# Redesigning a minibinder against a VRR-NUC domain protein

The surface covered by the binder centered on a largely hydrophobic strand, flanked by helices bearing acidic side chains and by loops that mixed aromatic and charged residues. It belonged to a VRR-NUC domain-containing protein from Micrococcaceae, and the binder was a helical protein of 68 residues.

The target sequence, possibly one domain of the full protein: MPKLPVESEEIVMRRITSHLQSHWPNALYHVDFGSGANLTKAQAGKQIMLNGRRGHPDIVIYEVRGSFAGLAIEVKRESERIYKRDGTPVTEHVGEQMKYLGEMAARGWYAVFGVGAPDCIQLIDDYLGGKLEPESDQD

The starting binder: MSKKQLILLSRLLGFPLSPEIRKQIFEVVEGMSKRAINRISPSEISRLGRLAQENPEKALRRLRRLAQ

Structure prediction before any mutation:
Amino acid sequence: MPKLPVESEEIVMRRITSHLQSHWPNALYHVDFGSGANLTKAQAGKQIMLNGRRGHPDIVIYEVRGSFAGLAIEVKRESERIYKRDGTPVTEHVGEQMKYLGEMAARGWYAVFGVGAPDCIQLIDDYLGGKLEPESDQD
Amino acid sequence: MSKKQLILLSRLLGFPLSPEIRKQIFEVVEGMSKRAINRISPSEISRLGRLAQENPEKALRRLRRLAQ
């Protein structure tokens, strides 16, 4: 049986969005958390069919920075495994998430997994603060 | 594997890469000493992820230097 996490997915997401609202109040974002919670079975089935793809990231930030069209984060708790020893995803579900991030990256997004609220917050601050541009004189 | 190693992998492997580069990145990160991983700042991890998205081979070379 899985043990209870120290910090639930909802708590992690609340910490991230509270940070966005307080530190980046003008940033446009969308959170895809618990999207099926208030739907009937029929409505949930239609929503899955209409999306056409699984693995949409949990957080999307619609702010252009440098060469990036936006930021997309698939949020993982610190207790979650993402990769096998060969670097491939641990499950088909994680693989679907990775594929979706790759599709967004191909379209100019900075799209990554984030591990826990502190990591996701740092990533958001780095992105929105413009700290992700590579320094050409370093490589 | 430490939390910081997992974060670094999340930045480097979260998008399409050739199987060979993906495997090499995983091996380098998995083999990093505590001292090596702790020297890499959070901002540097984010910049490495940016570099890997644009030029995976260059990111791998930089990662190897950081692992020394």

All structures and binding outcomes here were predicted by computer rather than measured. Each variant was built on the best design so far, the incumbent, and replaced it only if predicted to bind better.

Variant 1. Ser10 to Tyr and Arg11 to Glu changed the binder's first helix. Ser10 had rested on target Phe113, while Arg11 touched target Val112 and Leu123, hydrogen-bonded to the Phe113 backbone and formed a salt bridge with Asp119. In predicted binding, the pair was a step backward. No reliable pose emerged. Added bulk or repulsion from Asp119 could have been responsible.

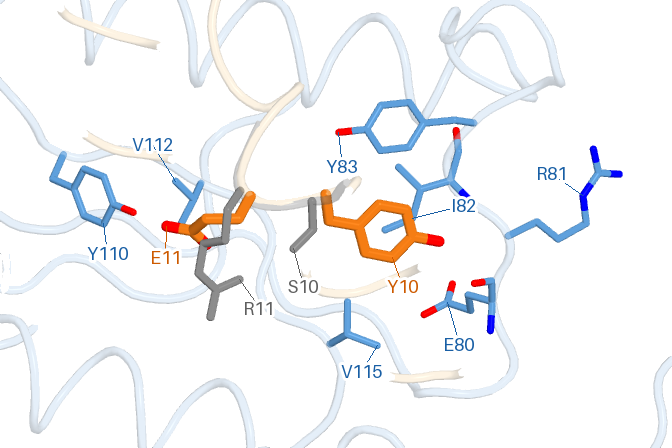
Ser10 to Tyr and Arg11 to Glu on the earlier pose near target Tyr83, Val112 and Val115, with old side chains gray, new ones orange and target residues blue. Dashes in these pictures mark polar contacts in a single prediction; the text goes by what most predictions agree on, which may be fewer bonds.

Variant 2. Arg11 to Gly, made alone, removed the side chain that reached target Phe113 and Asp119. The computed consequence was weaker binding. The binder could not be placed with confidence, suggesting that the arginine anchored it, although glycine can also destabilize a helix.

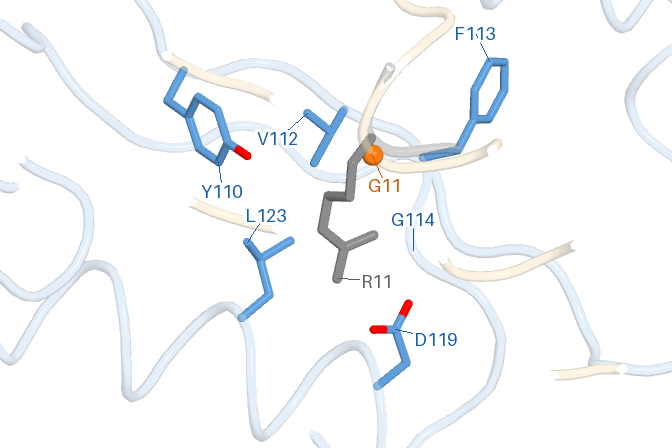
Arg11 to Gly on the earlier pose, near target Val112, Phe113 and Asp119.

Variant 3. Arg50 to Met came with Arg65 to Val. Arg50 had lain against target Phe68, Leu132 and Pro134, with polar links to Ser67, Glu133 and the Leu132 backbone; Arg65 had paired with target Asp139. Once mutated, the binder was expected to grip about as tightly as the incumbent. Met50 kept the hydrophobic contacts and added target Tyr110. Val65 made no lasting contact, but binder Arg61 took up Asp139, perhaps compensating.

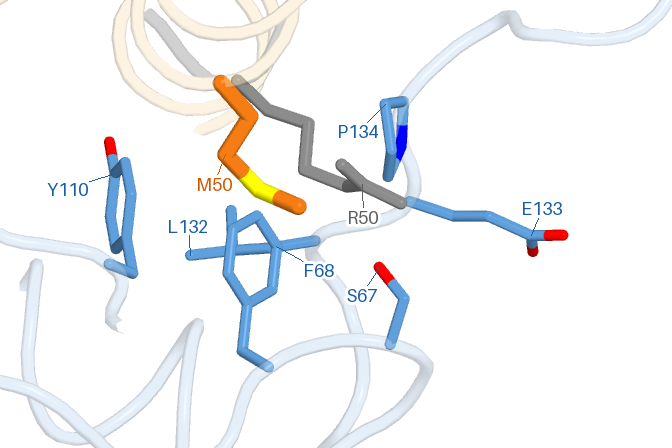
Arg50 to Met beside target Phe68, Tyr110 and Leu132.

Variant 4. Phe26 to Met replaced a ring in the binder's second helix that lay on target loop residues Lys84, Arg85 and Gly87. This variant was predicted to bind less avidly than the incumbent. With no dependable pose, the cause was unclear, though the ring may have helped seat this version of the binder.

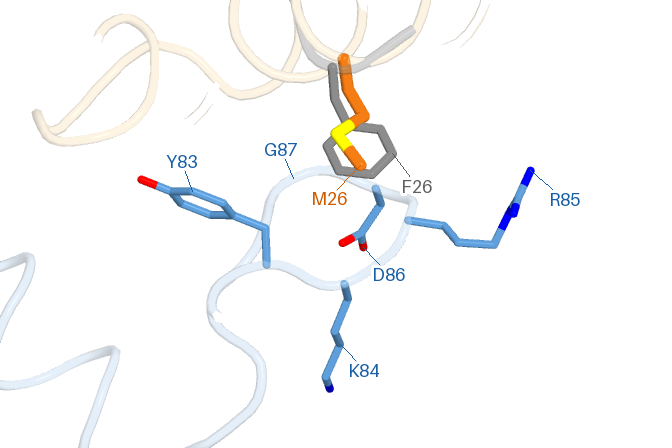
Phe26 to Met beside target Lys84, Arg85 and Gly87.

Variant 5. Leu9 to Ile altered a contact with target Tyr83, and Arg11 to Asp reversed the charge facing target Asp119. For modelled binding, this was a setback. The complex again had no clear arrangement. Losing arginine seemed explanation enough, leaving the effect of isoleucine unknown.

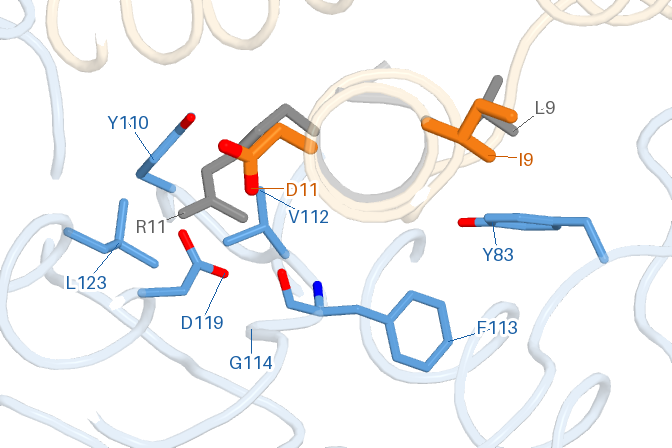
Leu9 to Ile and Arg11 to Asp on the earlier pose, near target Tyr83 and Asp119.

Variant 6. Ser46 to Thr added a methyl group in the binder's fourth helix, where serine hydrogen-bonded to target Asp126 and, through its backbone, Tyr110. Predicted binding held level. Threonine kept the Asp126 bond, lost the Tyr110 bond and touched target Leu132, which binder Arg47 released. The retained hydroxyl probably made this an even trade.

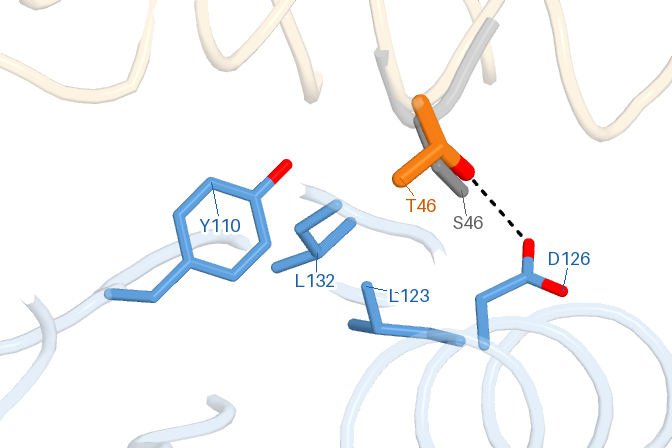
Ser46 to Thr among target Tyr110, Asp126 and Leu132.

Variant 7. Ser46 to Asn changed the same partner of target Asp126, while Arg47 to Glu replaced a residue resting on target Leu132. With both in place, the modelled grip was about as tight as the incumbent's. Asn46 kept serine's hydrogen bonds and reached target Leu123 and Leu132. Glu47 only grazed the target, and binder Arg50 lost its bond to the Leu132 backbone, so gains and losses may have cancelled.

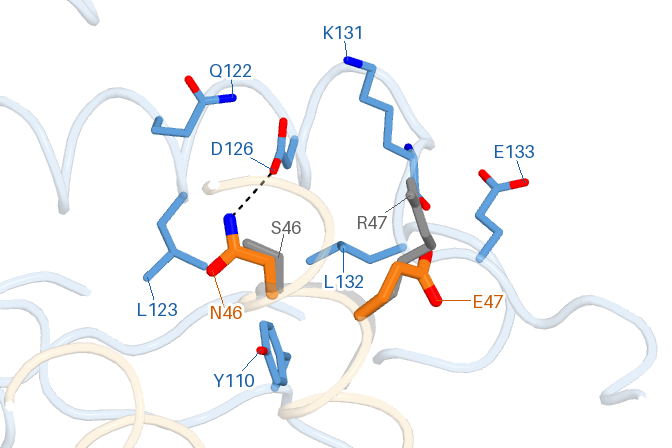
Ser46 to Asn and Arg47 to Glu near target Leu123, Asp126 and Leu132.

Variant 8. Arg50 to Ala cut back the long side chain spanning target Ser67, Phe68 and Leu132 through Pro134. The variant was expected to bind more avidly, and it became the incumbent. Ala50 still touched Phe68. Binder Leu6, Arg47 and Arg62 gained contacts with target Val115, Glu135 and Asp137, respectively, while binder Leu13 and Gly14 lost backbone bonds to target Tyr83. A small side chain may have let the whole binder settle more favorably.

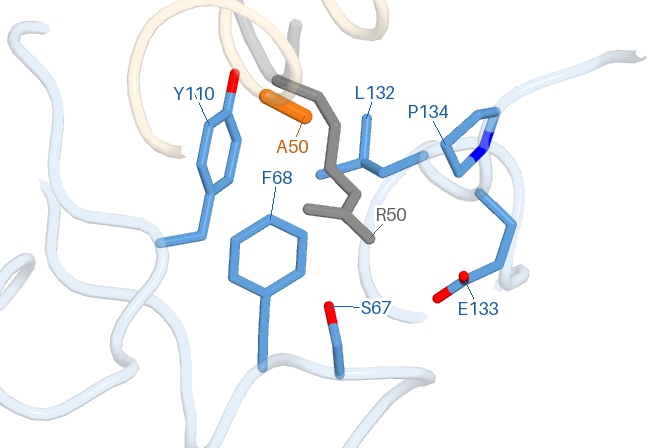
Arg50 to Ala beside target Ser67, Phe68 and Leu132.

Variant 9. Arg47 to Gln neutralized a residue that now lay on target Leu132 and formed a salt bridge with Glu135. In terms of predicted binding, it fell behind the incumbent. Glutamine merely brushed that loop. The lost charge pair was a plausible cause, since the starting design, which tolerated glutamate here in variant 7, had no such bridge to lose.

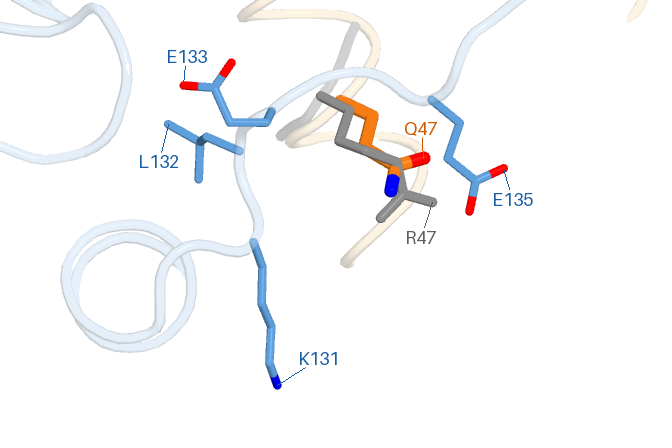
Arg47 to Gln near target Lys131, Leu132 and Glu135.

Variant 10. Phe15 to Pro changed a binder loop residue that only skimmed target Met98 and Gly102. Computed binding improved, and the mutation was carried forward. Proline had no persistent target contact, but binder Leu6, Phe26 and Gln53 gained packing against target Ile82, Tyr83 and Phe68, respectively. Because proline restricts the backbone, it may have helped position the surrounding helices.

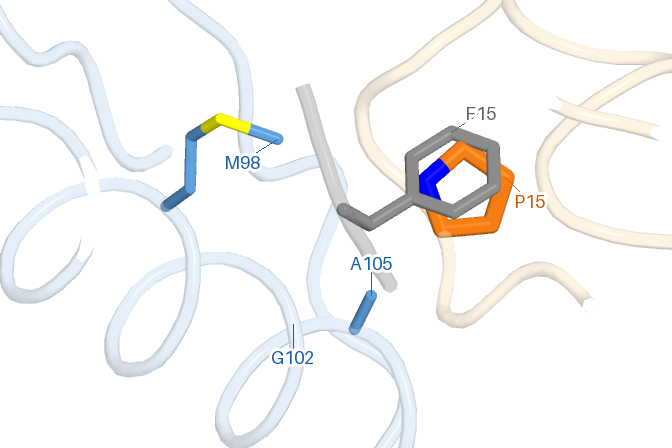
Phe15 to Pro near target Met98, Gly102 and Ala105.

Variant 11. Lys3 to Asp reversed a charge paired with target Glu78, and Leu9 to Val shortened a side chain on target Tyr83. After these mutations, the predicted grip was about the same, and the incumbent stayed. Val9 still reached Tyr83, whereas Asp3 disengaged and binder Ser10 and Leu6 let go of target Phe113 and Tyr83, respectively. The salt bridge near the binder's tip was apparently dispensable.

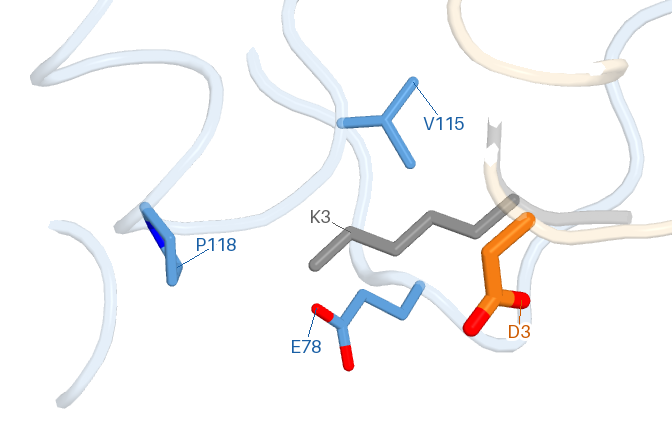
Lys3 to Asp near target Glu78, Val115 and Pro118.

Variant 12. Arg11 to Phe put an aromatic ring in place of the group bonded to target Asp119 and the Phe113 backbone. This variant was predicted to bind far less avidly than the incumbent. It gave no trustworthy pose. Hydrophobic bulk seemed unable to stand in for arginine's charge and hydrogen bonding.

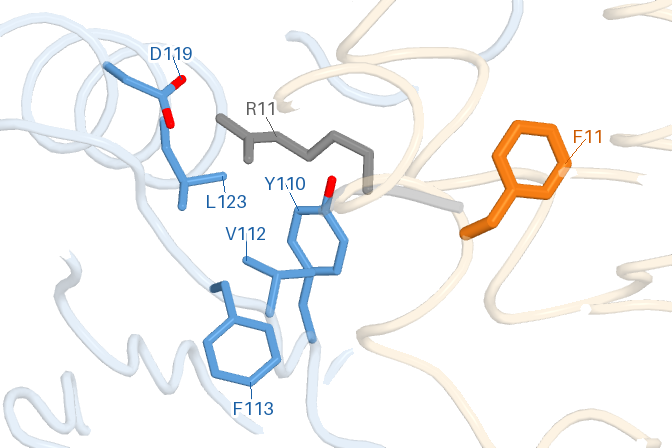
Arg11 to Phe on the earlier pose, near target Phe113, Asp119 and Leu123.

Variant 13. Glu44 to Pro and Ala50 to Glu both fell in the binder's fourth helix. Glu44 had no regular target partner, and Ala50 sat against target Phe68 and Leu132. For computed binding, the pair was a large step backward. Glu50 kept those contacts and bonded to the target's Glu133 backbone, while Pro44 stayed off the interface. The contacts did not explain the drop; proline may have strained the helix, or glutamate may have suited its oily, acidic surroundings poorly.

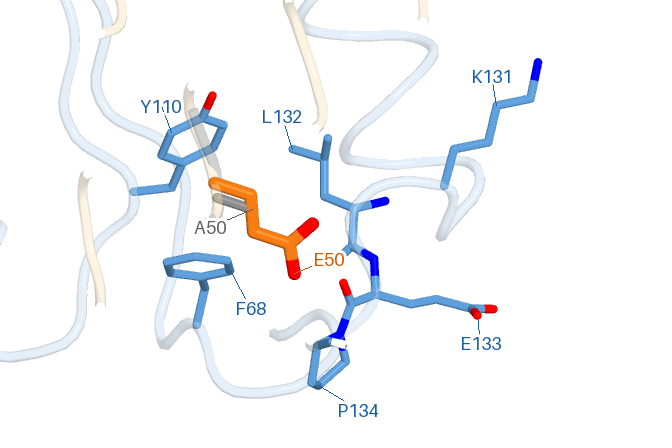
Ala50 to Glu beside target Phe68, Leu132 and Glu133.

Variant 14. Phe26 to Met was combined with Ser46 to Asn. Phe26 had covered target Tyr83, Lys84, Arg85 and Gly87, and Ser46 had bonded to target Asp126. Predicted binding improved greatly, making this the incumbent. Met26 kept Arg85 and Gly87. Asn46 held Asp126, made a backbone bond to target Tyr110 and touched Leu123, which binder Arg11 gave up. Binder Ser43 and Ala50 added bonds to Asp126 and Tyr110, respectively. This network may have driven the gain, but neither mutation was isolated here. Both had appeared earlier without benefit, which suggested that context mattered.

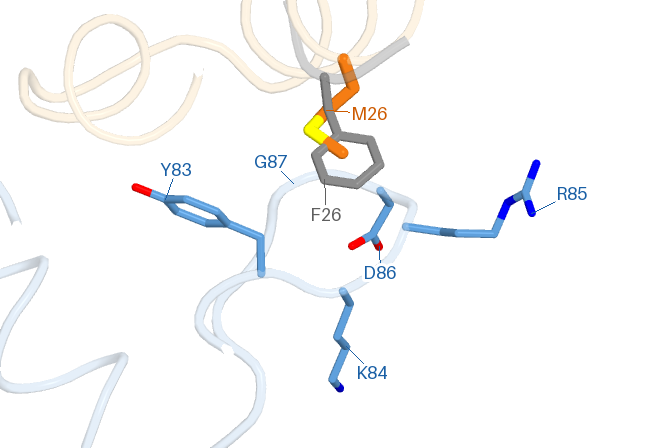
Phe26 to Met beside target Tyr83, Arg85 and Gly87.

Variant 15. Arg61 to Ile replaced a side chain in the binder's fifth helix that hydrogen-bonded to the backbone of Asp139, at the end of the target sequence. Once it was made, the binder was expected to grip far more loosely. No convincing pose remained. Isoleucine could neither donate that bond nor attract the acidic tail, although this contact hardly explained so large a loss.

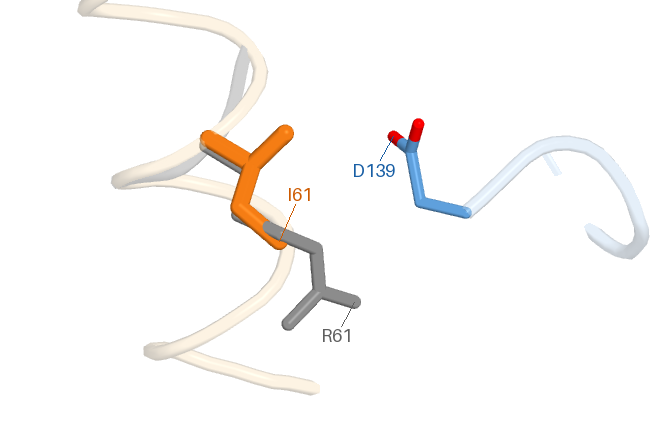
Arg61 to Ile on the earlier pose, near target Asp139.

Variant 16. Leu13 to Glu introduced a charge where the binder's first helix leaned on target Tyr83. The variant was modelled as binding far less avidly than the incumbent. Glu13 still touched Tyr83 and gained a backbone bond to it, but binder Leu6 lost target Ile82, Tyr83 and Val115. The carboxylate probably disturbed this hydrophobic cluster.

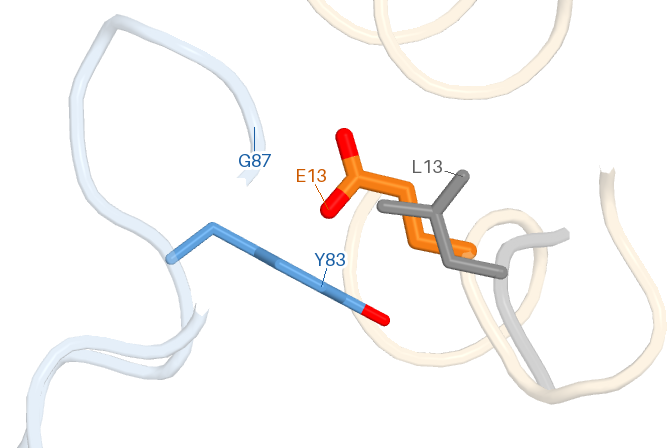
Leu13 to Glu beside target Tyr83 and Gly87.

The best design overall was variant 14, predicted to bind far better than the start and with a confidently modelled interface. It carried Phe15 to Pro, Phe26 to Met, Ser46 to Asn and Arg50 to Ala.

Its sequence: MSKKQLILLSRLLGPPLSPEIRKQIMEVVEGMSKRAINRISPSEINRLGALAQENPEKALRRLRRLAQ

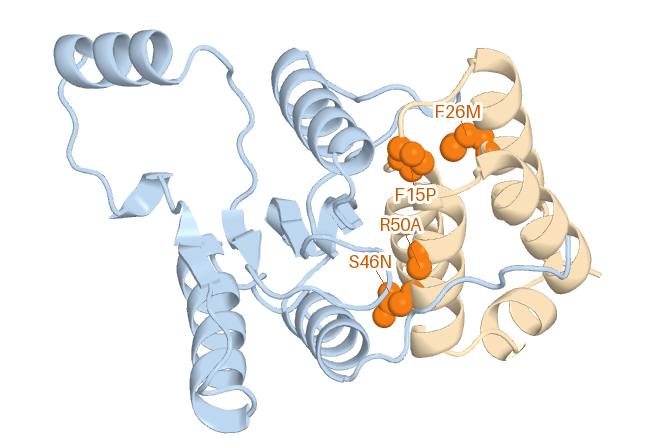
The final complex, with the target pale blue, the binder pale orange and side chains that differ from the start as orange spheres.

The predictions favored a binder with Arg11 reaching target Asp119 and the Phe113 backbone, and hydrophobic side chains at binder positions 6, 9 and 13 around target Tyr83. They also favored arginine at binder positions 47 and 61, facing the target's acidic tail, a small alanine at 50 against target Phe68, and proline at 15 in the binder's loop. Binder position 46 suited a hydrogen-bond donor for target Asp126, with asparagine doing best alongside Met26 once Pro15 and Ala50 were present. The salt bridges from binder Lys3 and Arg65 appeared optional.

The predictions argued against replacing binder Arg11 or Arg61, placing an acid at position 13, or combining a helical proline at 44 with glutamate at 50. Extra contacts at a single position were no guarantee of better predicted binding, which seemed to depend more on how the whole binder sat against the target.